The binder covers a largely helical patch of the target, where acidic side chains border a strip of hydrophobic ones and a short loop follows an exposed histidine and phenylalanine. The target is a C4-type zinc ribbon domain-containing protein from Gemmatimonadota, possibly just one domain of it.

Target sequence: MHPQLALLLELQDLRTQYRELETEPRAEEVEEEHFNIDISQAKEDLAEKIADLEEALEPPVRRRYRRVAKSMNRVVAPVINGVCYGCFVSIPTAAARDQDPNEELQSCENCGRFIYILR

Starting minibinder, 77 residues: MTPEEVVEEAMRIVMEEPDEDEMFRRVNELIHEWAKTASKEDLKKARASILRELFSEGFYWTAKLIGRQFLLLALKK

This is the structural model for those sequences.
Amino acid sequence: MHPQLALLLELQDLRTQYRELETEPRAEEVEEEHFNIDISQAKEDLAEKIADLEEALEPPVRRRYRRVAKSMNRVVAPVINGVCYGCFVSIPTAAARDQDPNEELQSCENCGRFIYILR
Amino acid sequence: MTPEEVVEEAMRIVMEEPDEDEMFRRVNELIHEWAKTASKEDLKKARASILRELFSEGFYWTAKLIGRQFLLLALKK
Repeated sequence: MHPQLALLLELQDLRTQYRELETEPRAEEVEEEHFNIDISQAKEDLAEKIADLEEALEPPVRRRYRRVAKSMNRVVAPVINGVCYGCFVSIPTAAARDQDPNEELQSCENCGRFIYILR
Repeated sequence: MTPEEVVEEAMRIVMEEPDEDEMFRRVNELIHEWAKTASKEDLKKARASILRELFSEGFYWTAKLIGRQFLLLALKK
């Protein structure tokens, strides 16, 4: 797997966690009451880690990431059977038969998201 | 205790305890006690493992909450 793709997948996970803490009051009740989580502190911790990972992106990758993140909740989409599950359009993907396609950092030609290719 | 052992114990609590509030209380106690000596990488491994097991048993809500607890503890390391 391309190292920058791994960072983007982690960013995608952290951004999802941050959004869920903003939008799910029933989950917040359980987390505060039973897990003793300070939700505001958790959001700050997530935001800090997100910023650290954004700075670890190579400049061209970070520029695309920021453009995608500005308009879309998901910055990495799975591709299954040639279909981008971010925009649900069939797209061409480049992979040699004997190589992991995720060794190359690729993007969806339709929506611009980074892609994680599944079979 | 290894990440695999803590996940086994957490799964036992999830499967055994019918009261959701008590289940979460017991899991929280387990994870916080283990987190005192667990490394960041141990916490990440435990999260990945318990998400896989909870999803395979159909416990999607529980997986979301427990998985996030491991993640937040790992961020503090």

Binder helix 4 runs along this patch, helix 2 sits against target V30, H34 and F35, and helix 3 reaches target D13. Every structure and binding outcome here comes from computation rather than experiment.

## Step 1: K64H and R68N

On helix 4, K64 lies against target E20 and pairs with E24. Binder R68 hydrogen-bonds to target Q17, rests on L21 and forms salt bridges with E20 and E31. Versus the starting design, the variant is predicted to bind far worse. The binder adopts another pose, with H64 on target M1 and N68 lacking a steady partner. Removing positive charge opposite these glutamates probably undoes the original placement.

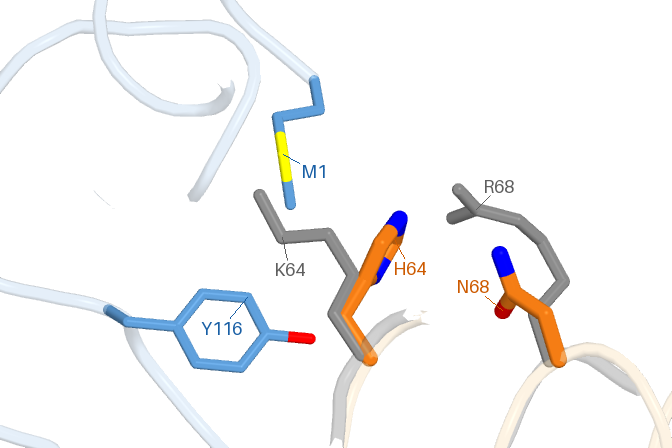
R68N and K64H near target M1 and Y116, with the old binder laid onto the new pose, old side chains gray, new ones orange and target residues blue. Dashes in these pictures mark polar contacts in a single prediction; the description keeps to bonds found in a majority of the models.

## Step 2: S49M

S49, on binder helix 3, makes no lasting contact with the target. With methionine there, the binder is expected to bind about as strongly. M49 finds no partner either, and the salt bridge from binder K76 to target D45 lapses at no apparent cost. The change is not kept.

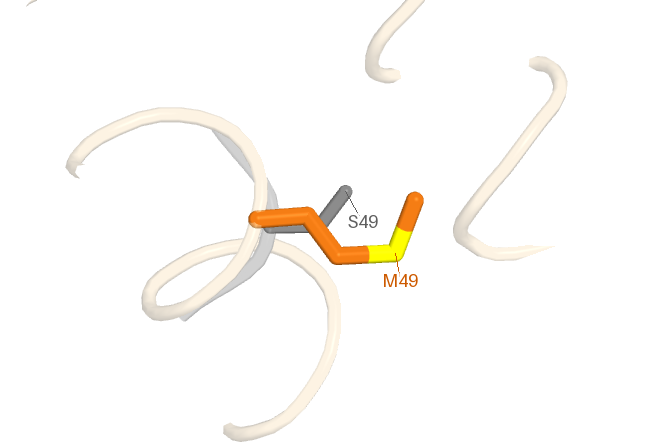
S49M, with no target residue near enough to draw.

## Step 3: E20L and L71F

Binder E20, on helix 2, pairs with target R26, while L71 on helix 4 sits against target L14 and Q17. Together the changes produce far looser predicted binding. No reliable pose emerges. The ring may crowd the target helix, or the lost charge may matter, but the effects cannot be separated here.

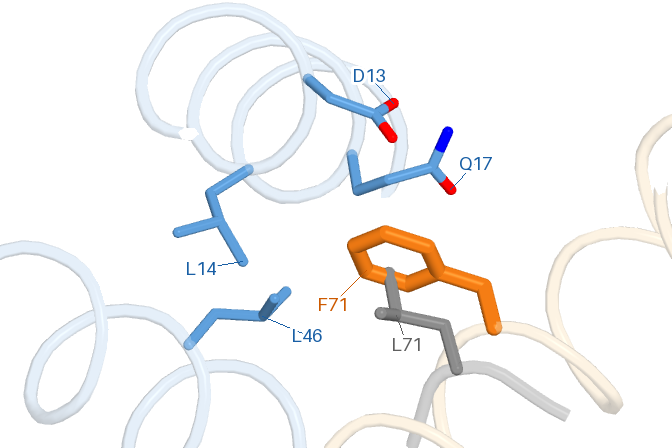
L71F with target D13, L14, Q17 and L46.

## Step 4: L65E

L65, on helix 4, nestles against target A27, V30 and E31. The variant is modelled as binding far less strongly than the starting design, and it cannot be placed with confidence. A carboxylate is probably unwelcome on this nonpolar spot, particularly beside target E31.

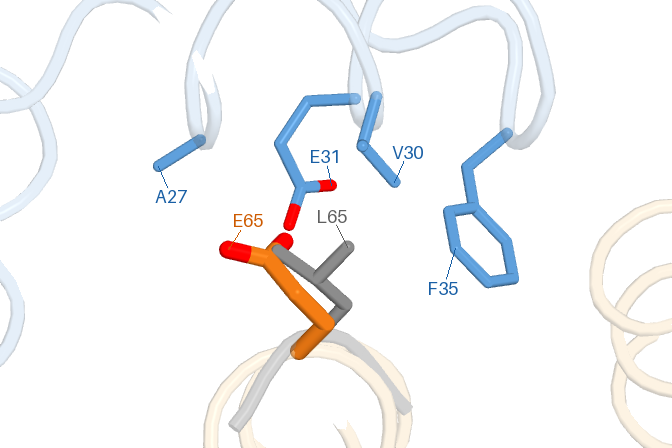
L65E with target A27, V30, E31 and F35.

## Step 5: R68F

This time R68 changes alone, giving up the side chain that reaches target Q17, E20, L21 and E31. Computed binding is far weaker than that of the starting design, with no trustworthy pose. Phenylalanine can supply neither charge nor hydrogen bonds, which suggests that arginine's polar end is what counts here.

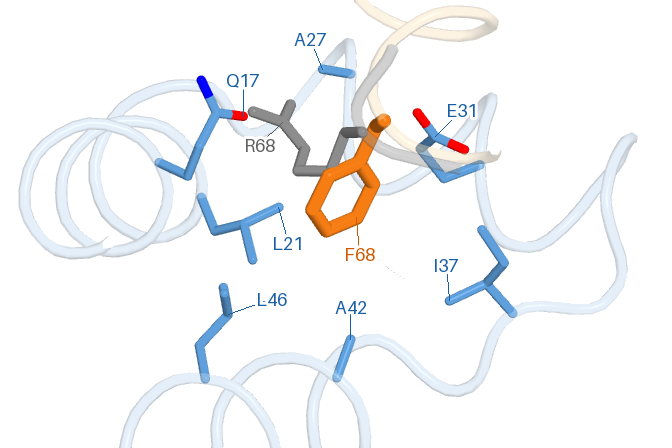
R68F among target Q17, L21, A27, E31 and I37.

## Step 6: F24Y and I66W

F24, on helix 2, rests on target V30, H34 and F35, and I66 on helix 4 only grazes that F35. Versus the starting design, the pair is predicted to bind worse. Y24 keeps the same neighbors and W66 now leans on target F35, while binder E20 loses target R26. Burying a hydroxyl or accommodating the tryptophan could be costly, but the contacts do not settle it.

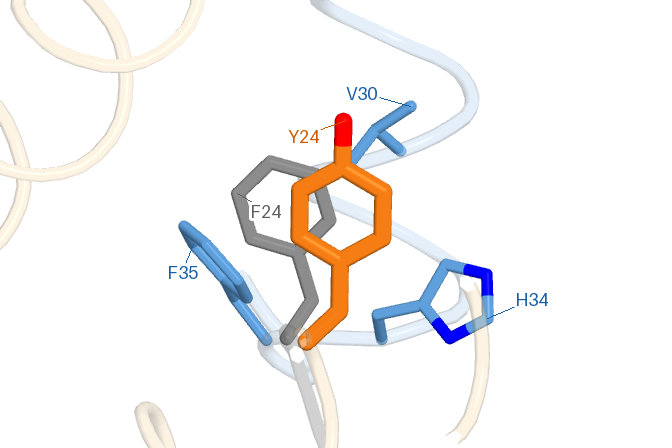
F24Y with target V30, H34 and F35.

## Step 7: Q69R and L75Y

On helix 4, Q69 touches target F35, and L75 lies against target D45, L46 and K49. With both changes, the binder is expected to bind about as strongly as before. R69 stays on target F35, while Y75 contacts target E10, L14 and K49, with a hydrogen bond to E10. Binder K44 also pairs with target E10, but binder K76 loses target D45. Gains and losses may cancel, and the starting design stays.

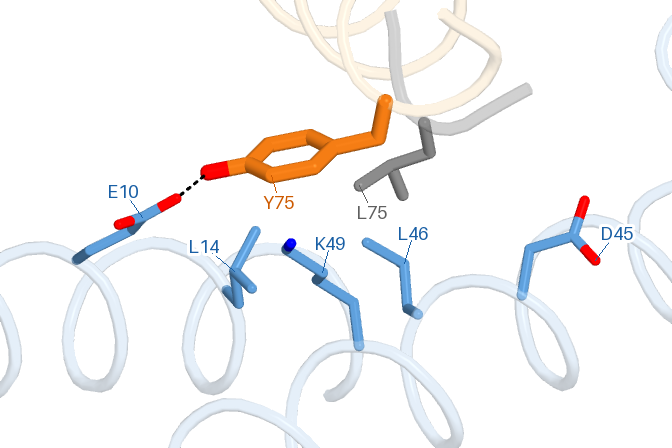
L75Y with target E10, L14, D45, L46 and K49.

## Step 8: E20D and L75F

Binder E20 pairs with target R26, and binder L75 covers target D45, L46 and K49. These changes produce looser predicted binding than the starting design. The shorter D20 has no steady partner, while F75 adds target L14 to the leucine's contacts. Binder L72 and K76 lose target L46 and D45 respectively, so the ring may be unsettling the end of helix 4, though D20 could contribute.

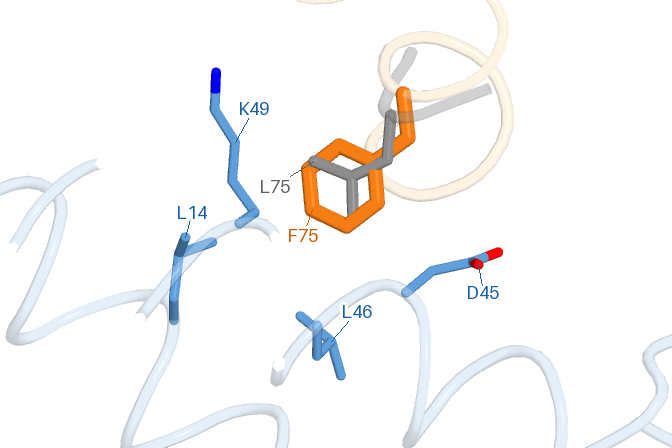
L75F with target L14, D45, L46 and K49.

## Step 9: L71Y

Binder L71, which sits on target L14 and Q17, now changes alone. The variant is modelled as binding far less strongly than the starting design. As in step 3, no dependable pose is found, suggesting that this site has room for leucine but not for an aromatic ring.

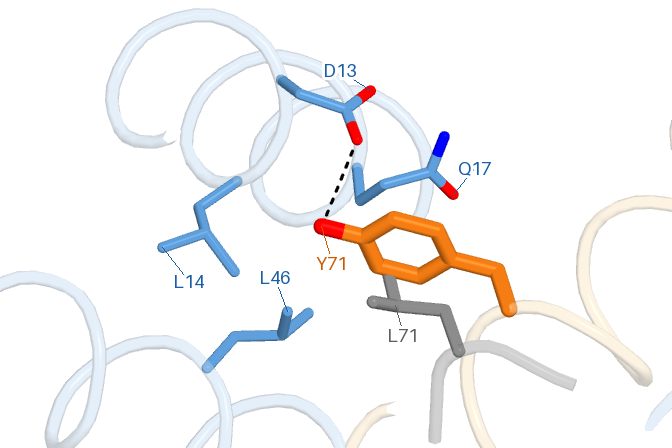
L71Y with target D13, L14, Q17 and L46.

## Step 10: H32R

H32, on helix 2, only brushes target F35. With arginine there, computed binding is stronger than that of the starting design. R32 hydrogen-bonds to the backbone of target F35 and N36, probably because its length brings donors to the carbonyls where the helix ends. The gain comes despite binder E20 losing target R26, and this becomes the best design so far.

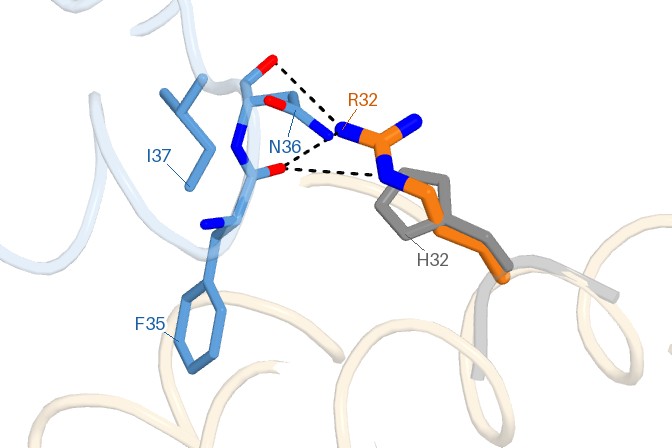
H32R with target F35, N36 and I37.

## Step 11: L51K and W61F

L51, on helix 3, has no steady target contact, and W61 on helix 4 now only skims target R26, A27 and V30. Versus the best design so far, the pair is predicted to bind better. F61 settles onto those same residues, binder E20 regains target R26, and K51 has no steady partner in this model. The smaller ring may fit more closely, and lysine may suit the acidic surface at a distance. Neither is tested alone, and both are carried forward.

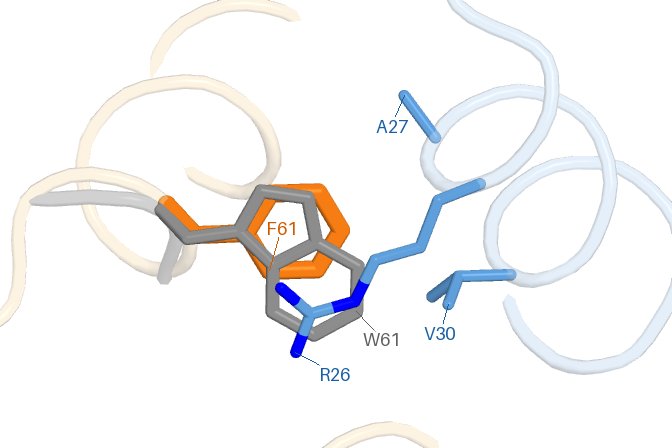
W61F with target R26, A27 and V30.

## Step 12: Q69Y

Binder Q69 now lies against target F35 and I37. With tyrosine in its place, the binder is expected to bind more strongly. Y69 has the same partners, but a ring plausibly covers these hydrophobic side chains better than an amide does. Elsewhere, binder N28 gains packing against target H34, and binder K40 no longer sits near the like charge of target K49, while binder R32 and L65 lose target N36 and F35 respectively. Q69Y is kept.

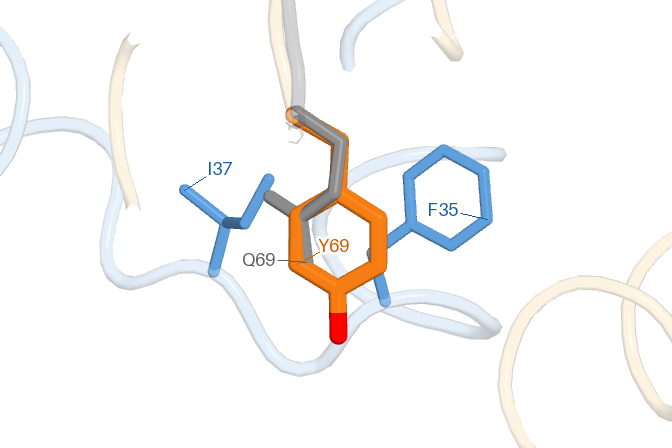
Q69Y with target F35 and I37.

## Step 13: N28D and Y69V

N28, on helix 2, touches target H34 and F35 and hydrogen-bonds to the H34 backbone. Binder Y69 covers target F35 and I37. Compared with the best design so far, the changes produce far looser predicted binding. Both new residues keep their neighbors, but the hydrogen bond is gone. Aspartate cannot donate to a backbone carbonyl and valine offers less surface than tyrosine, so either may be responsible.

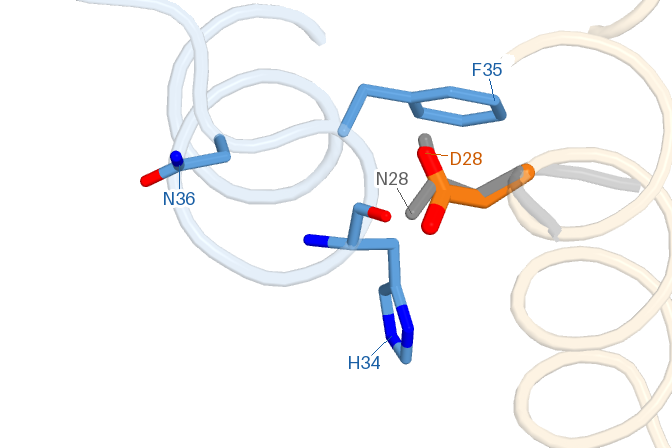
N28D with target H34, F35 and N36.

## Step 14: N28R and R68A

Binder N28 holds the backbone of target H34, while binder R68 contacts target Q17 and L21 and now pairs with E20, E24 and E31. The variant is modelled as binding far less strongly than the best design so far. R28 preserves the backbone hydrogen bond, but A68 scarcely reaches target Q17 and E31. The lost arginine network is the likelier cause, in line with step 5.

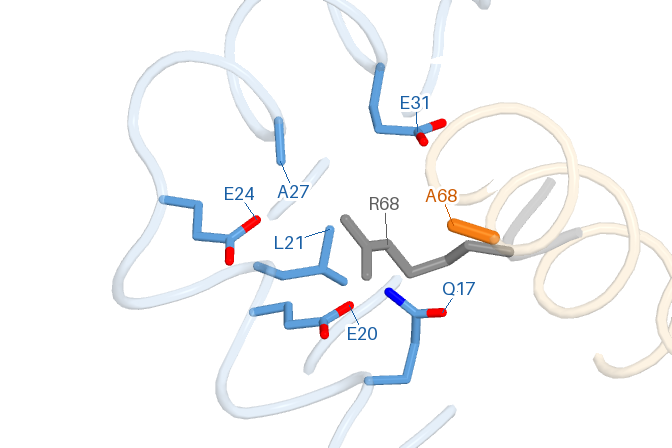
R68A with target Q17, E20, L21, E24, A27 and E31.

## Step 15: F24L and F61H

Binder F24 sits on target V30, H34 and F35, and binder F61 on target R26 and A27. Computed binding for this variant is weaker than that of the best design so far. L24 retains its partners, whereas H61 makes no lasting contact. That points toward the more polar residue at 61, although leucine may also fill its site less well.

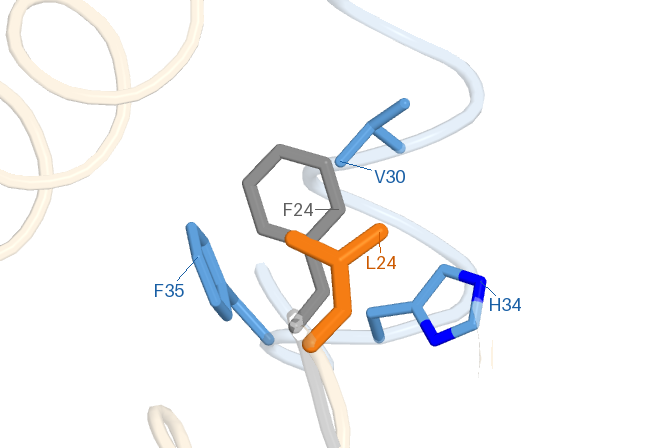
F24L with target V30, H34 and F35.

## Step 16: E20A and L65F

Binder E20 pairs with target R26, and binder L65 rests on target A27 and V30. Versus the best design so far, the variant is predicted to bind worse. A20 loses the salt bridge. F65 adds target R26 and E31, but binder F61 comes off target A27 and binder N28 loses its packing against target H34. The ring may gain its contacts at its neighbors' expense, and the missing charge may add to the cost.

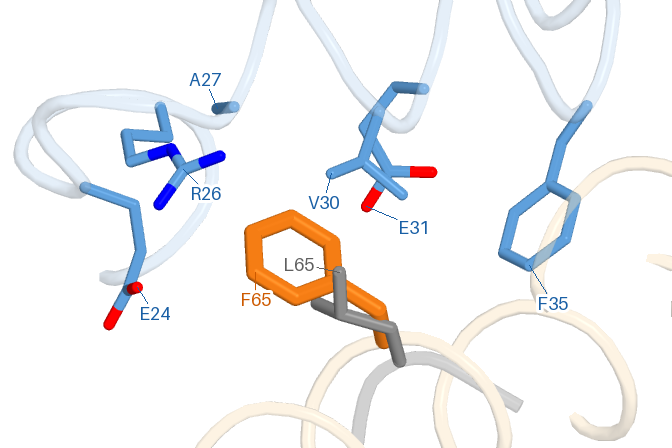
L65F with target E24, R26, A27, V30, E31 and F35.

## Step 17: F24W

Binder F24, against target V30, H34 and F35, changes alone. With tryptophan there, the binder is expected to bind about as strongly. W24 touches the same residues, so the site seems to accept a larger ring without rewarding it. Phenylalanine stays.

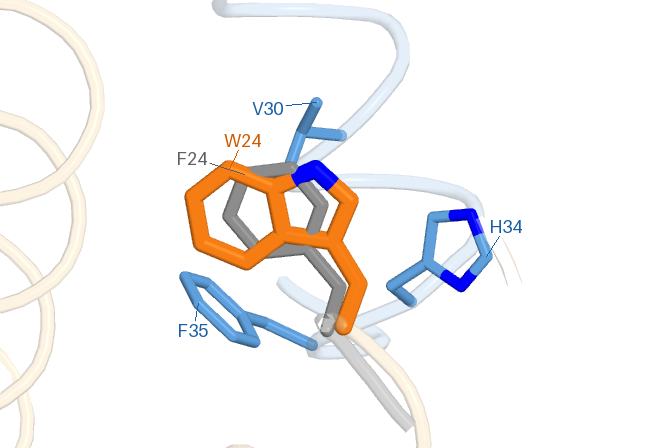
F24W with target V30, H34 and F35.

## Step 18: F61Q and K76R

Binder F61 lies on target R26 and A27, and K76, at the far end of helix 4, pairs with target D45. The changes produce looser predicted binding than the best design so far. R76 keeps the salt bridge, but Q61 has no steady partner, and binder N28 loses its packing against target H34. As in step 15, losing the hydrophobic ring at 61 is the likelier explanation.

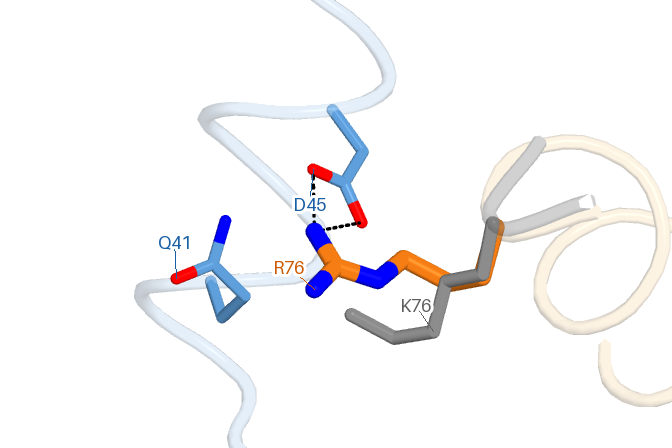
K76R with target Q41 and D45.

## Step 19: R47S and R68H

R47, on helix 3, forms a salt bridge with target D13, and binder R68 ties together target Q17, E20, L21, E24 and E31. The variant is modelled as binding far less strongly than the best design so far, and its pose is uncertain. Stripping positive charge from opposite an acidic surface probably explains this, though the share due to R47S is unknown.

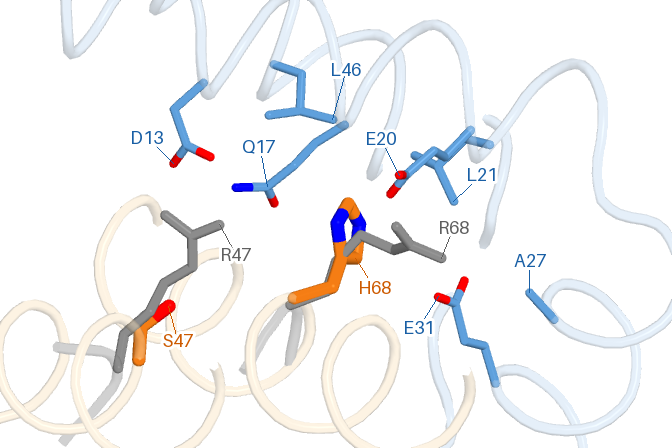
R68H and R47S among target D13, Q17, E20, L21 and E31.

## The final design

The best design overall is the one from step 12, carrying H32R, L51K, W61F and Q69Y. It is predicted to bind far better than the start, with a confidently modelled interface in which binder K51 now joins R47 in pairing with target D13.

Final sequence: MTPEEVVEEAMRIVMEEPDEDEMFRRVNELIREWAKTASKEDLKKARASIKRELFSEGFYFTAKLIGRYFLLLALKK

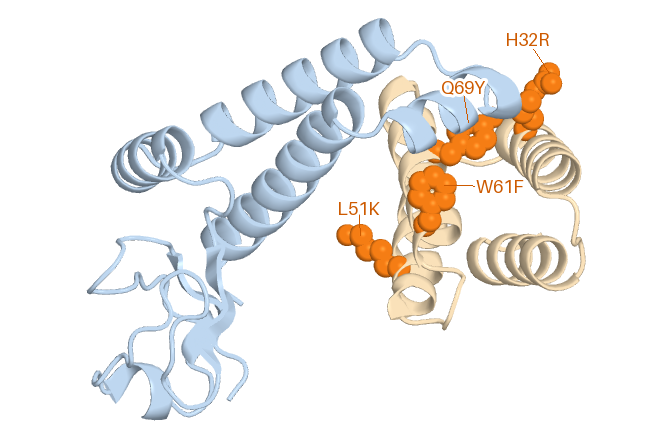
The whole final complex, with the target pale blue, the binder pale orange and the side chains that differ from the start as orange spheres.

## What this target wants

The predictions favor a helix that combines positive charge with closely fitted hydrophobic side chains. At its center is binder R68, facing target Q17, E20, E24 and E31, and every variant that replaces it fares far worse. Binder R47, K51, K64 and K76 meet the acidic surface around it, though their separate contributions are untested.

For packing, the models favor leucine at binder positions 65 and 71, phenylalanine at 61 against target R26 and A27, and tyrosine at 69 against target F35 and I37. Binder L72 and L75 continue this strip toward target L46. On helix 2, they favor phenylalanine or tryptophan at 24, a hydrogen-bond donor at 28 for the target H34 backbone, and arginine over histidine at 32.

The predictions argue against an acid at binder position 65, an aromatic ring at 71 and any loss of R68. Less certainly, since the evidence comes from paired changes, they disfavor polar residues at 61, aspartate at 28 and extra bulk at 65. A larger side chain that touches more of the target does not necessarily improve predicted binding, especially when its neighbors lose contacts of their own.